The target is the transcriptional repressor DicA from Eubacteriales, possibly just one domain of it.

Target sequence: MAIFDYDQIGKRIKKRRTELGYSQLDLYKLTGITNFYISKIENGHVDLTFKTLEKLCVALDVDFVYILTGKTLDVGLIDSLAEIQEYYLKSERNRRIIEKHLELIKMLIEEDEA

Starting binder, a 76-residue minibinder: MSMEDYEALAIVAAWYKHNIEQEVERTGINTEEIQETLRASSEFIESVERGETTFTAAEIARILRRAVAILRRLEQ

Structure prediction before any mutation:
């Protein structure tokens, strides 16, 4: 079972807040999460819910995956590629469409490198 | 993807799974879609914990996408 490191999560939230020049009160005004509760979160003293973490990440303009894990990982790109793969596998016509666009992208990449 | 990337995605999956389980307990709503998503999440998480994951990026993304959709519906 994966273990959530609330101490490190709290540290990453505090770091991002201070980078933006926000007080805990400023963050309260943006999120509705009290500055008392924000202090507990930043010190790793409370469990975070999905909704609370999402609100904080929006207000702090920071990646949800980074706050949770310490890693910068583009989950959005992974999700988009999975959608493209589903489309690709659905029919021969879809496969040909995707392959055509991939060939164009490869040509553009080669032109930029020349 | 590196093993560190799989570990990060497993943490995200575990976070979503934990929150879905909390909402199921609170609401009593436990559809077949929810059950399948929780099962798939557990299989992925356990495979990463063993160091033996065979999940593709597409499979992982599908699990995460379904989990988020469930969470957003349950929170309404």

The site combines the target's N-terminal residues, a hydrophobic patch around F50, F64 and L68, and a helical stretch from I78 to E86. The binder meets it mainly with helices 1 and 3. All structures and binding outcomes here are computed, not measured. Each mutant is built on the baseline, the best design so far, and compared with it.

## Mutant 1: position 15

Problem: Is the W15→Y mutant predicted to bind the target worse?

Solution: No, better, and it becomes the baseline. On helix 1, tryptophan lies against target F4, Y6, F50, L53, L68 and their neighbours. Tyrosine keeps most of this packing and adds hydrogen bonds to the backbone of target L48, T49 and F50. The pocket seems to suit a ring with a polar tip.

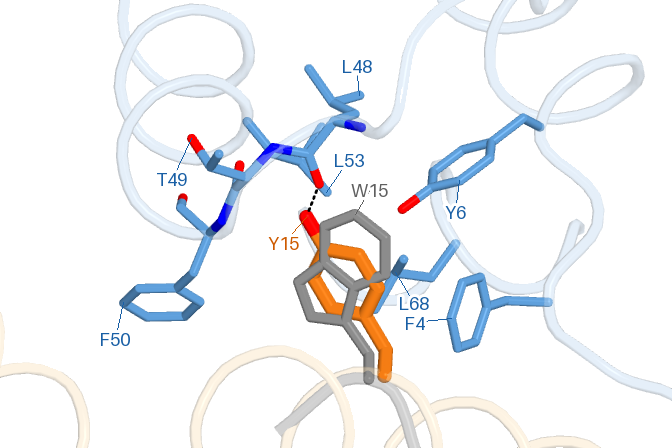
W15→Y beside target F4, Y6 and L48 to F50, with the old side chain gray, the new one orange and the target's residues blue. The close-ups each come from a single predicted structure, whose polar contacts are dashed; the text counts only contacts that most of the models share.

## Mutant 2: position 4

Problem: What does E4→W do to predicted binding?

Solution: It weakens binding, so the baseline stays. The helix 1 glutamate only grazes target K71. Tryptophan reaches target I78 and L81, but binder A58 loses target A82, suggesting that the bulky ring shifts the binder.

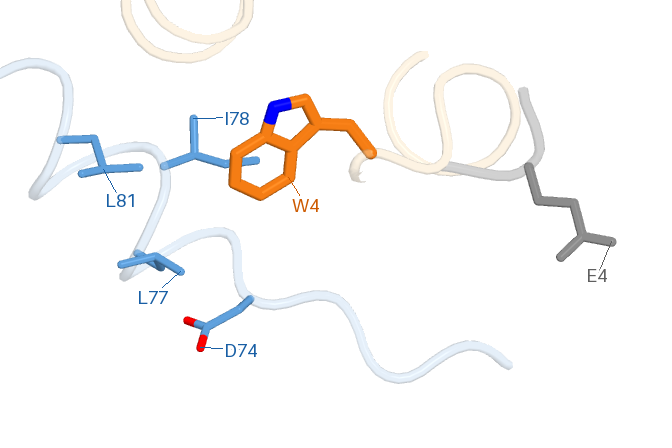
E4→W near target I78 and L81, with the old binder laid onto the new pose.

## Mutant 3: positions 9, 16 and 62

Problem: Is predicted binding gained or reduced with L9→H, Y16→S and R62→G?

Solution: Greatly reduced, and the mutant is dropped. In the baseline, helix 1 sets L9 against target L73 and I78, and Y16 against target F50 and F64, while R62 on helix 3 pairs with target E86. The mutant cannot be placed reliably on the target, and no single mutation can be blamed.

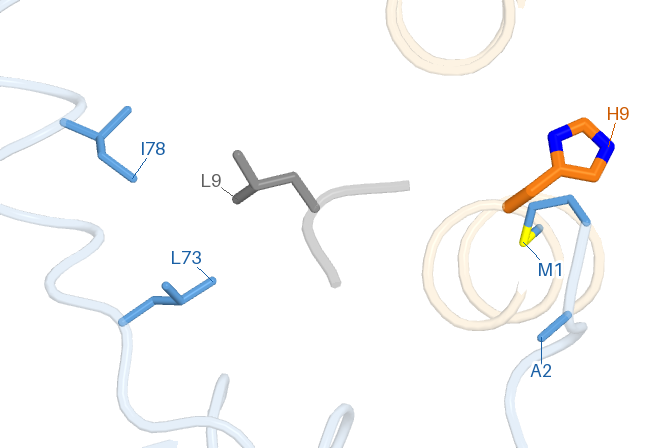
L9→H near target L73 and I78, with the mutant laid onto the earlier design's pose.

## Mutant 4: position 16

Problem: Will the modelled target be bound less tightly after Y16→M?

Solution: No, more tightly, making this the new baseline. Like tyrosine, methionine rests on target F50 and F64, and its flexible, nonpolar chain may fit them more easily. Binder E75 gains a hydrogen bond to the target's F50 backbone, while binder N19 loses one.

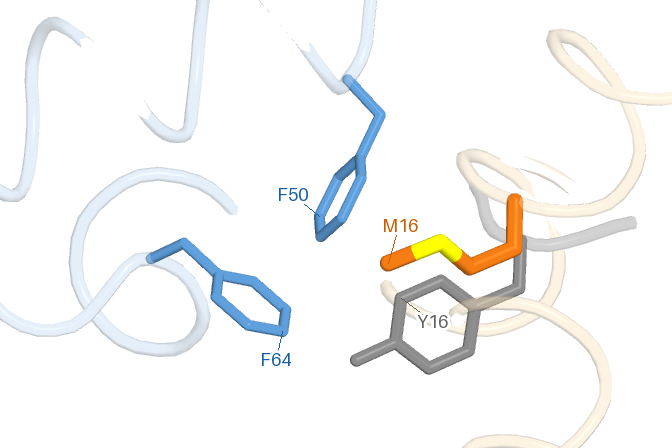
Y16→M beside target F50 and F64.

## Mutant 5: position 69

Problem: Comment on whether A69→E favours or disfavours predicted binding.

Solution: It does neither, and alanine stays. Neither side chain at this helix 3 position makes lasting contact with the target.

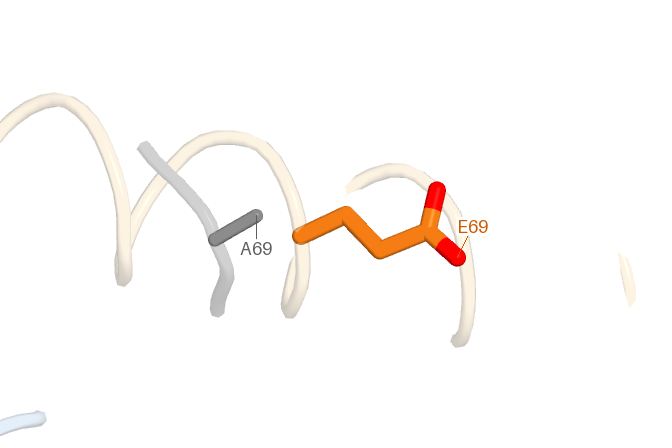
A69→E, with no target residue close enough to draw.

## Mutant 6: position 15

Problem: Is the Y15→Q mutant expected to bind worse?

Solution: Yes, far worse, so tyrosine stays. Glutamine still touches target F4 and L68 and hydrogen-bonds to target Y6, but gives up F50, L53 and all of tyrosine's backbone bonds. Since tryptophan also does better here, the pocket probably needs aromatic bulk as well as polarity.

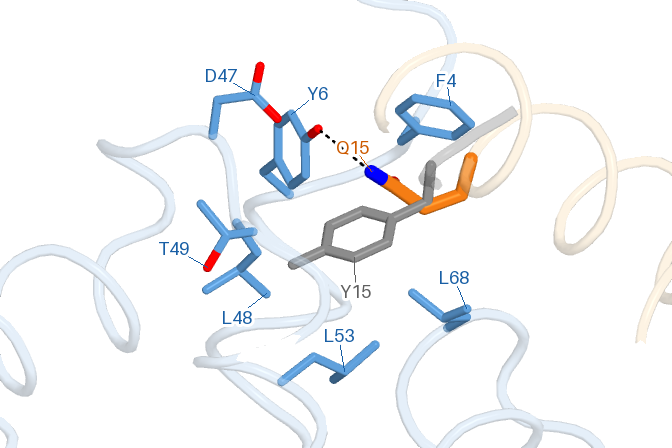
Y15→Q among target F4, Y6, L53 and L68.

## Mutant 7: position 8

Problem: What does A8→Q do to computed binding?

Solution: It weakens binding sharply and is discarded. Both residues sit on helix 1 against target T69 and K71, although binder E75 loses its bond to the target's F50 backbone. The contacts leave the size of the loss unexplained; perhaps only a small side chain fits.

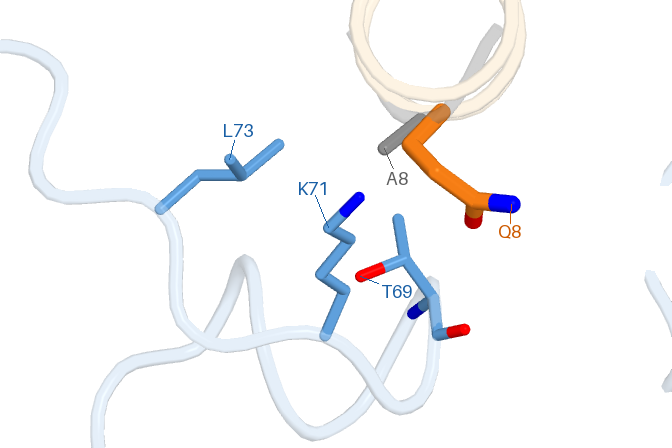
A8→Q beside target T69, K71 and L73.

## Mutant 8: position 41

Problem: Is modelled binding gained or reduced with S41→L?

Solution: Neither; it is about the same, and serine stays. This helix 2 position has no stable target contact before or after.

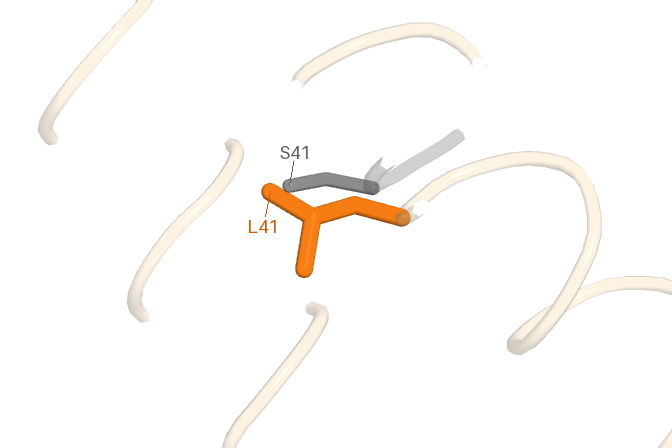
S41→L, with no target residue within drawing range.

## Mutant 9: position 22

Problem: Is the target predicted to be bound less tightly after Q22→A?

Solution: No, about equally tightly, and the baseline stands. The helix 1 glutamine merely brushes target D47, so alanine apparently gives up little by losing that contact.

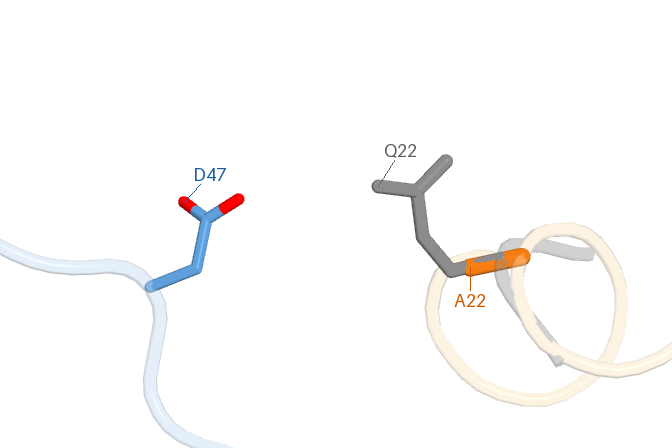
Q22→A near target D47.

## Mutant 10: position 57

Problem: Comment on whether A57→N favours or disfavours binding in the model.

Solution: It does neither and is not kept. On helix 3, alanine skims target I78 and A82, and asparagine skims only I78. Such marginal contacts seem to matter little.

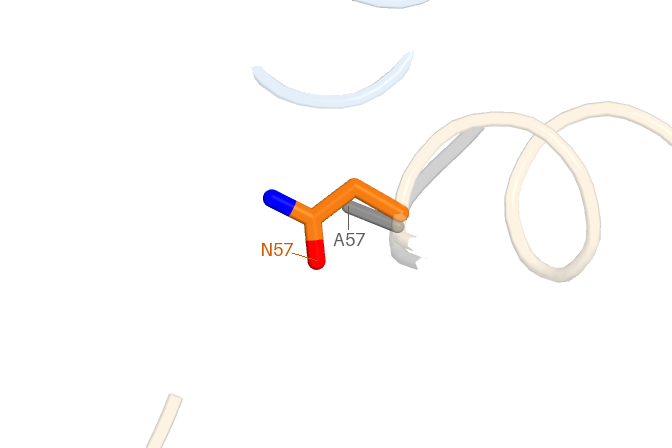
A57→N, with the old binder laid onto the new pose and no target residue near enough to draw.

## Mutant 11: position 61

Problem: Is the A61→W mutant predicted to bind worse?

Solution: Yes, worse, so alanine stays. From helix 3, alanine touches target D79. Tryptophan adds target V75 and I78 and a hydrogen bond to D79. These extra contacts do not explain the loss, though the large ring may crowd the helices.

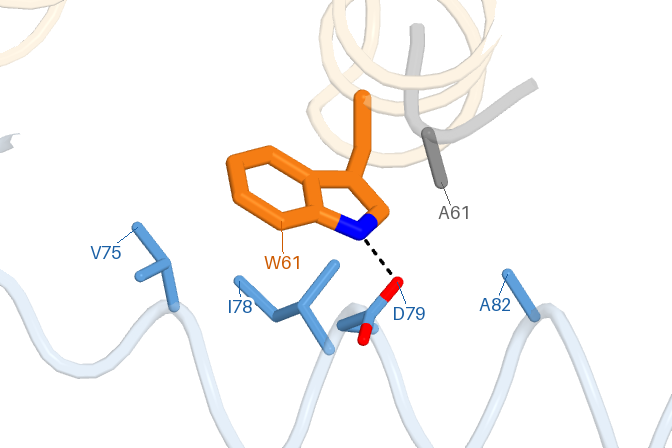
A61→W beside target V75, I78 and D79.

## Mutant 12: position 11

Problem: What does I11→M do to expected binding?

Solution: It weakens binding, and the baseline holds. Isoleucine on helix 1 contacts target F4 and T69, whereas methionine keeps only T69. The branched shape probably fills this space better.

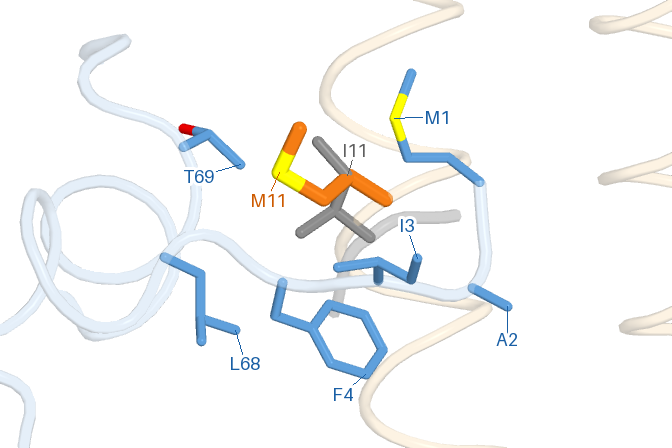
I11→M near target F4 and T69.

## Mutant 13: positions 4, 9 and 72

Problem: Is predicted binding gained or reduced with E4→L, L9→F and R72→A?

Solution: Much reduced, and none is kept. On helix 1, L4 gives up the salt bridge that E4 makes to target K71 in this baseline, though binder D5 takes it over. F9 keeps leucine's contact with target L73 and adds I78. On helix 3, A72 loses arginine's salt bridge to target E54. The lost charge pairs may matter, but the three effects cannot be separated.

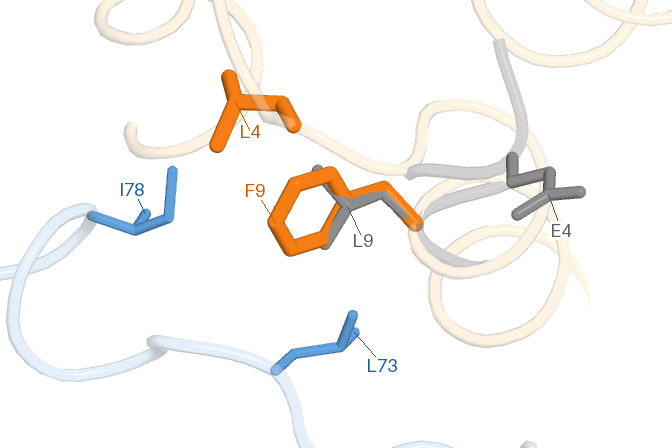
L9→F and E4→L near target L73 and I78, with the old binder laid onto the new pose.

## Mutant 14: position 58

Problem: Will the modelled target be bound less tightly after A58→D?

Solution: Yes, less tightly, so alanine stays. Neither residue at this helix 3 position holds a consistent contact here, leaving the cause unclear. Repulsion from the nearby acidic target helix is one possibility.

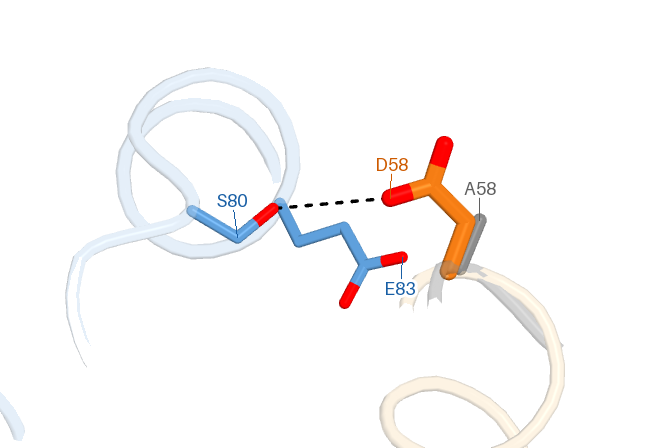
A58→D near target S80 and E83, with the old binder laid onto the new pose.

## Mutant 15: positions 14, 19 and 49

Problem: Comment on whether A14→D, N19→Q and E49→R together favour or disfavour predicted binding.

Solution: They favour it, and all three enter the baseline. On helix 1, A14 touches only target F4, while D14 also reaches A2 and I3 and hydrogen-bonds to the I3 backbone. N19 makes only glancing contacts, while the longer Q19 hydrogen-bonds to target Y6, D47 and the L48 backbone. On helix 2, E49 grazes target A2 and R49 has no lasting contact. The new hydrogen bonds plausibly help, but no mutation is tested alone.

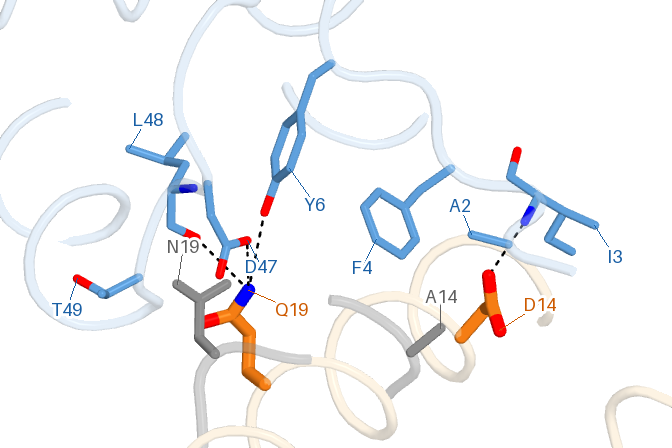
N19→Q and A14→D among target I3, F4, Y6, D47 and L48.

## Mutant 16: position 72

Problem: Is the R72→L mutant expected to bind worse?

Solution: Yes, far worse, so arginine stays. Leucine trades the salt bridge with target E54 for packing against target F50 and Y88, and binder R62 also loses its bridge to target E86. Both mutants lacking R72 fare badly, suggesting that its charge pair anchors helix 3.

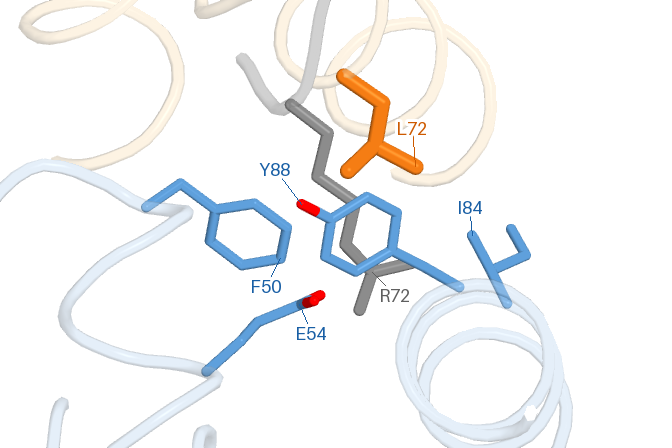
R72→L near target F50, E54 and Y88.

## What the target wants

The best design is mutant 15, which carries A14→D, W15→Y, Y16→M, N19→Q and E49→R and is predicted to bind far better than the start.

Final sequence: MSMEDYEALAIVADYMKHQIEQEVERTGINTEEIQETLRASSEFIESVRRGETTFTAAEIARILRRAVAILRRLEQ

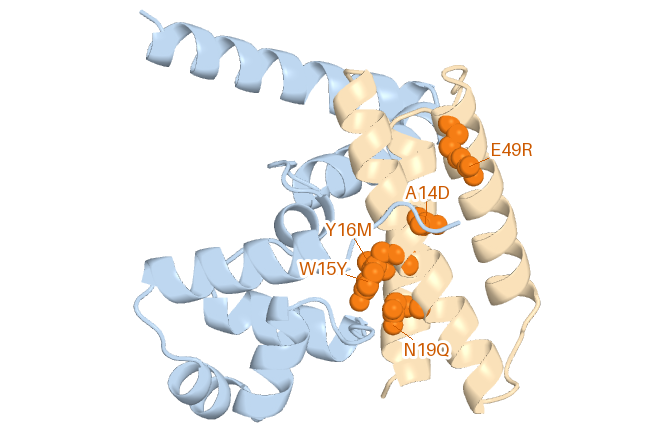
The final complex, with the target pale blue, the binder pale orange and side chains that differ from the start as orange spheres.

The predictions favour an interface centred on binder Y15, whose ring fills the hydrophobic pocket while the residue hydrogen-bonds to the backbone of target L48 to F50. Around it, helix 1 does best with a small residue at 8, branched isoleucine at 11 and flexible methionine at 16, with L9 and V12 adding nonpolar packing. At the rim, D14 and Q19 supply hydrogen bonds, though they are supported only as a set with R49.

On helix 3, the models favour arginine at 72 opposite target E54, and retain R62 and R65 opposite target E86 and D79. Binder positions 22, 41, 57 and 69 tolerate the substitutions tried. The predictions argue against tryptophan at 4 or 61, glutamine at 8 or 15, aspartate at 58, and exchanging the R72 salt bridge for hydrophobic contact.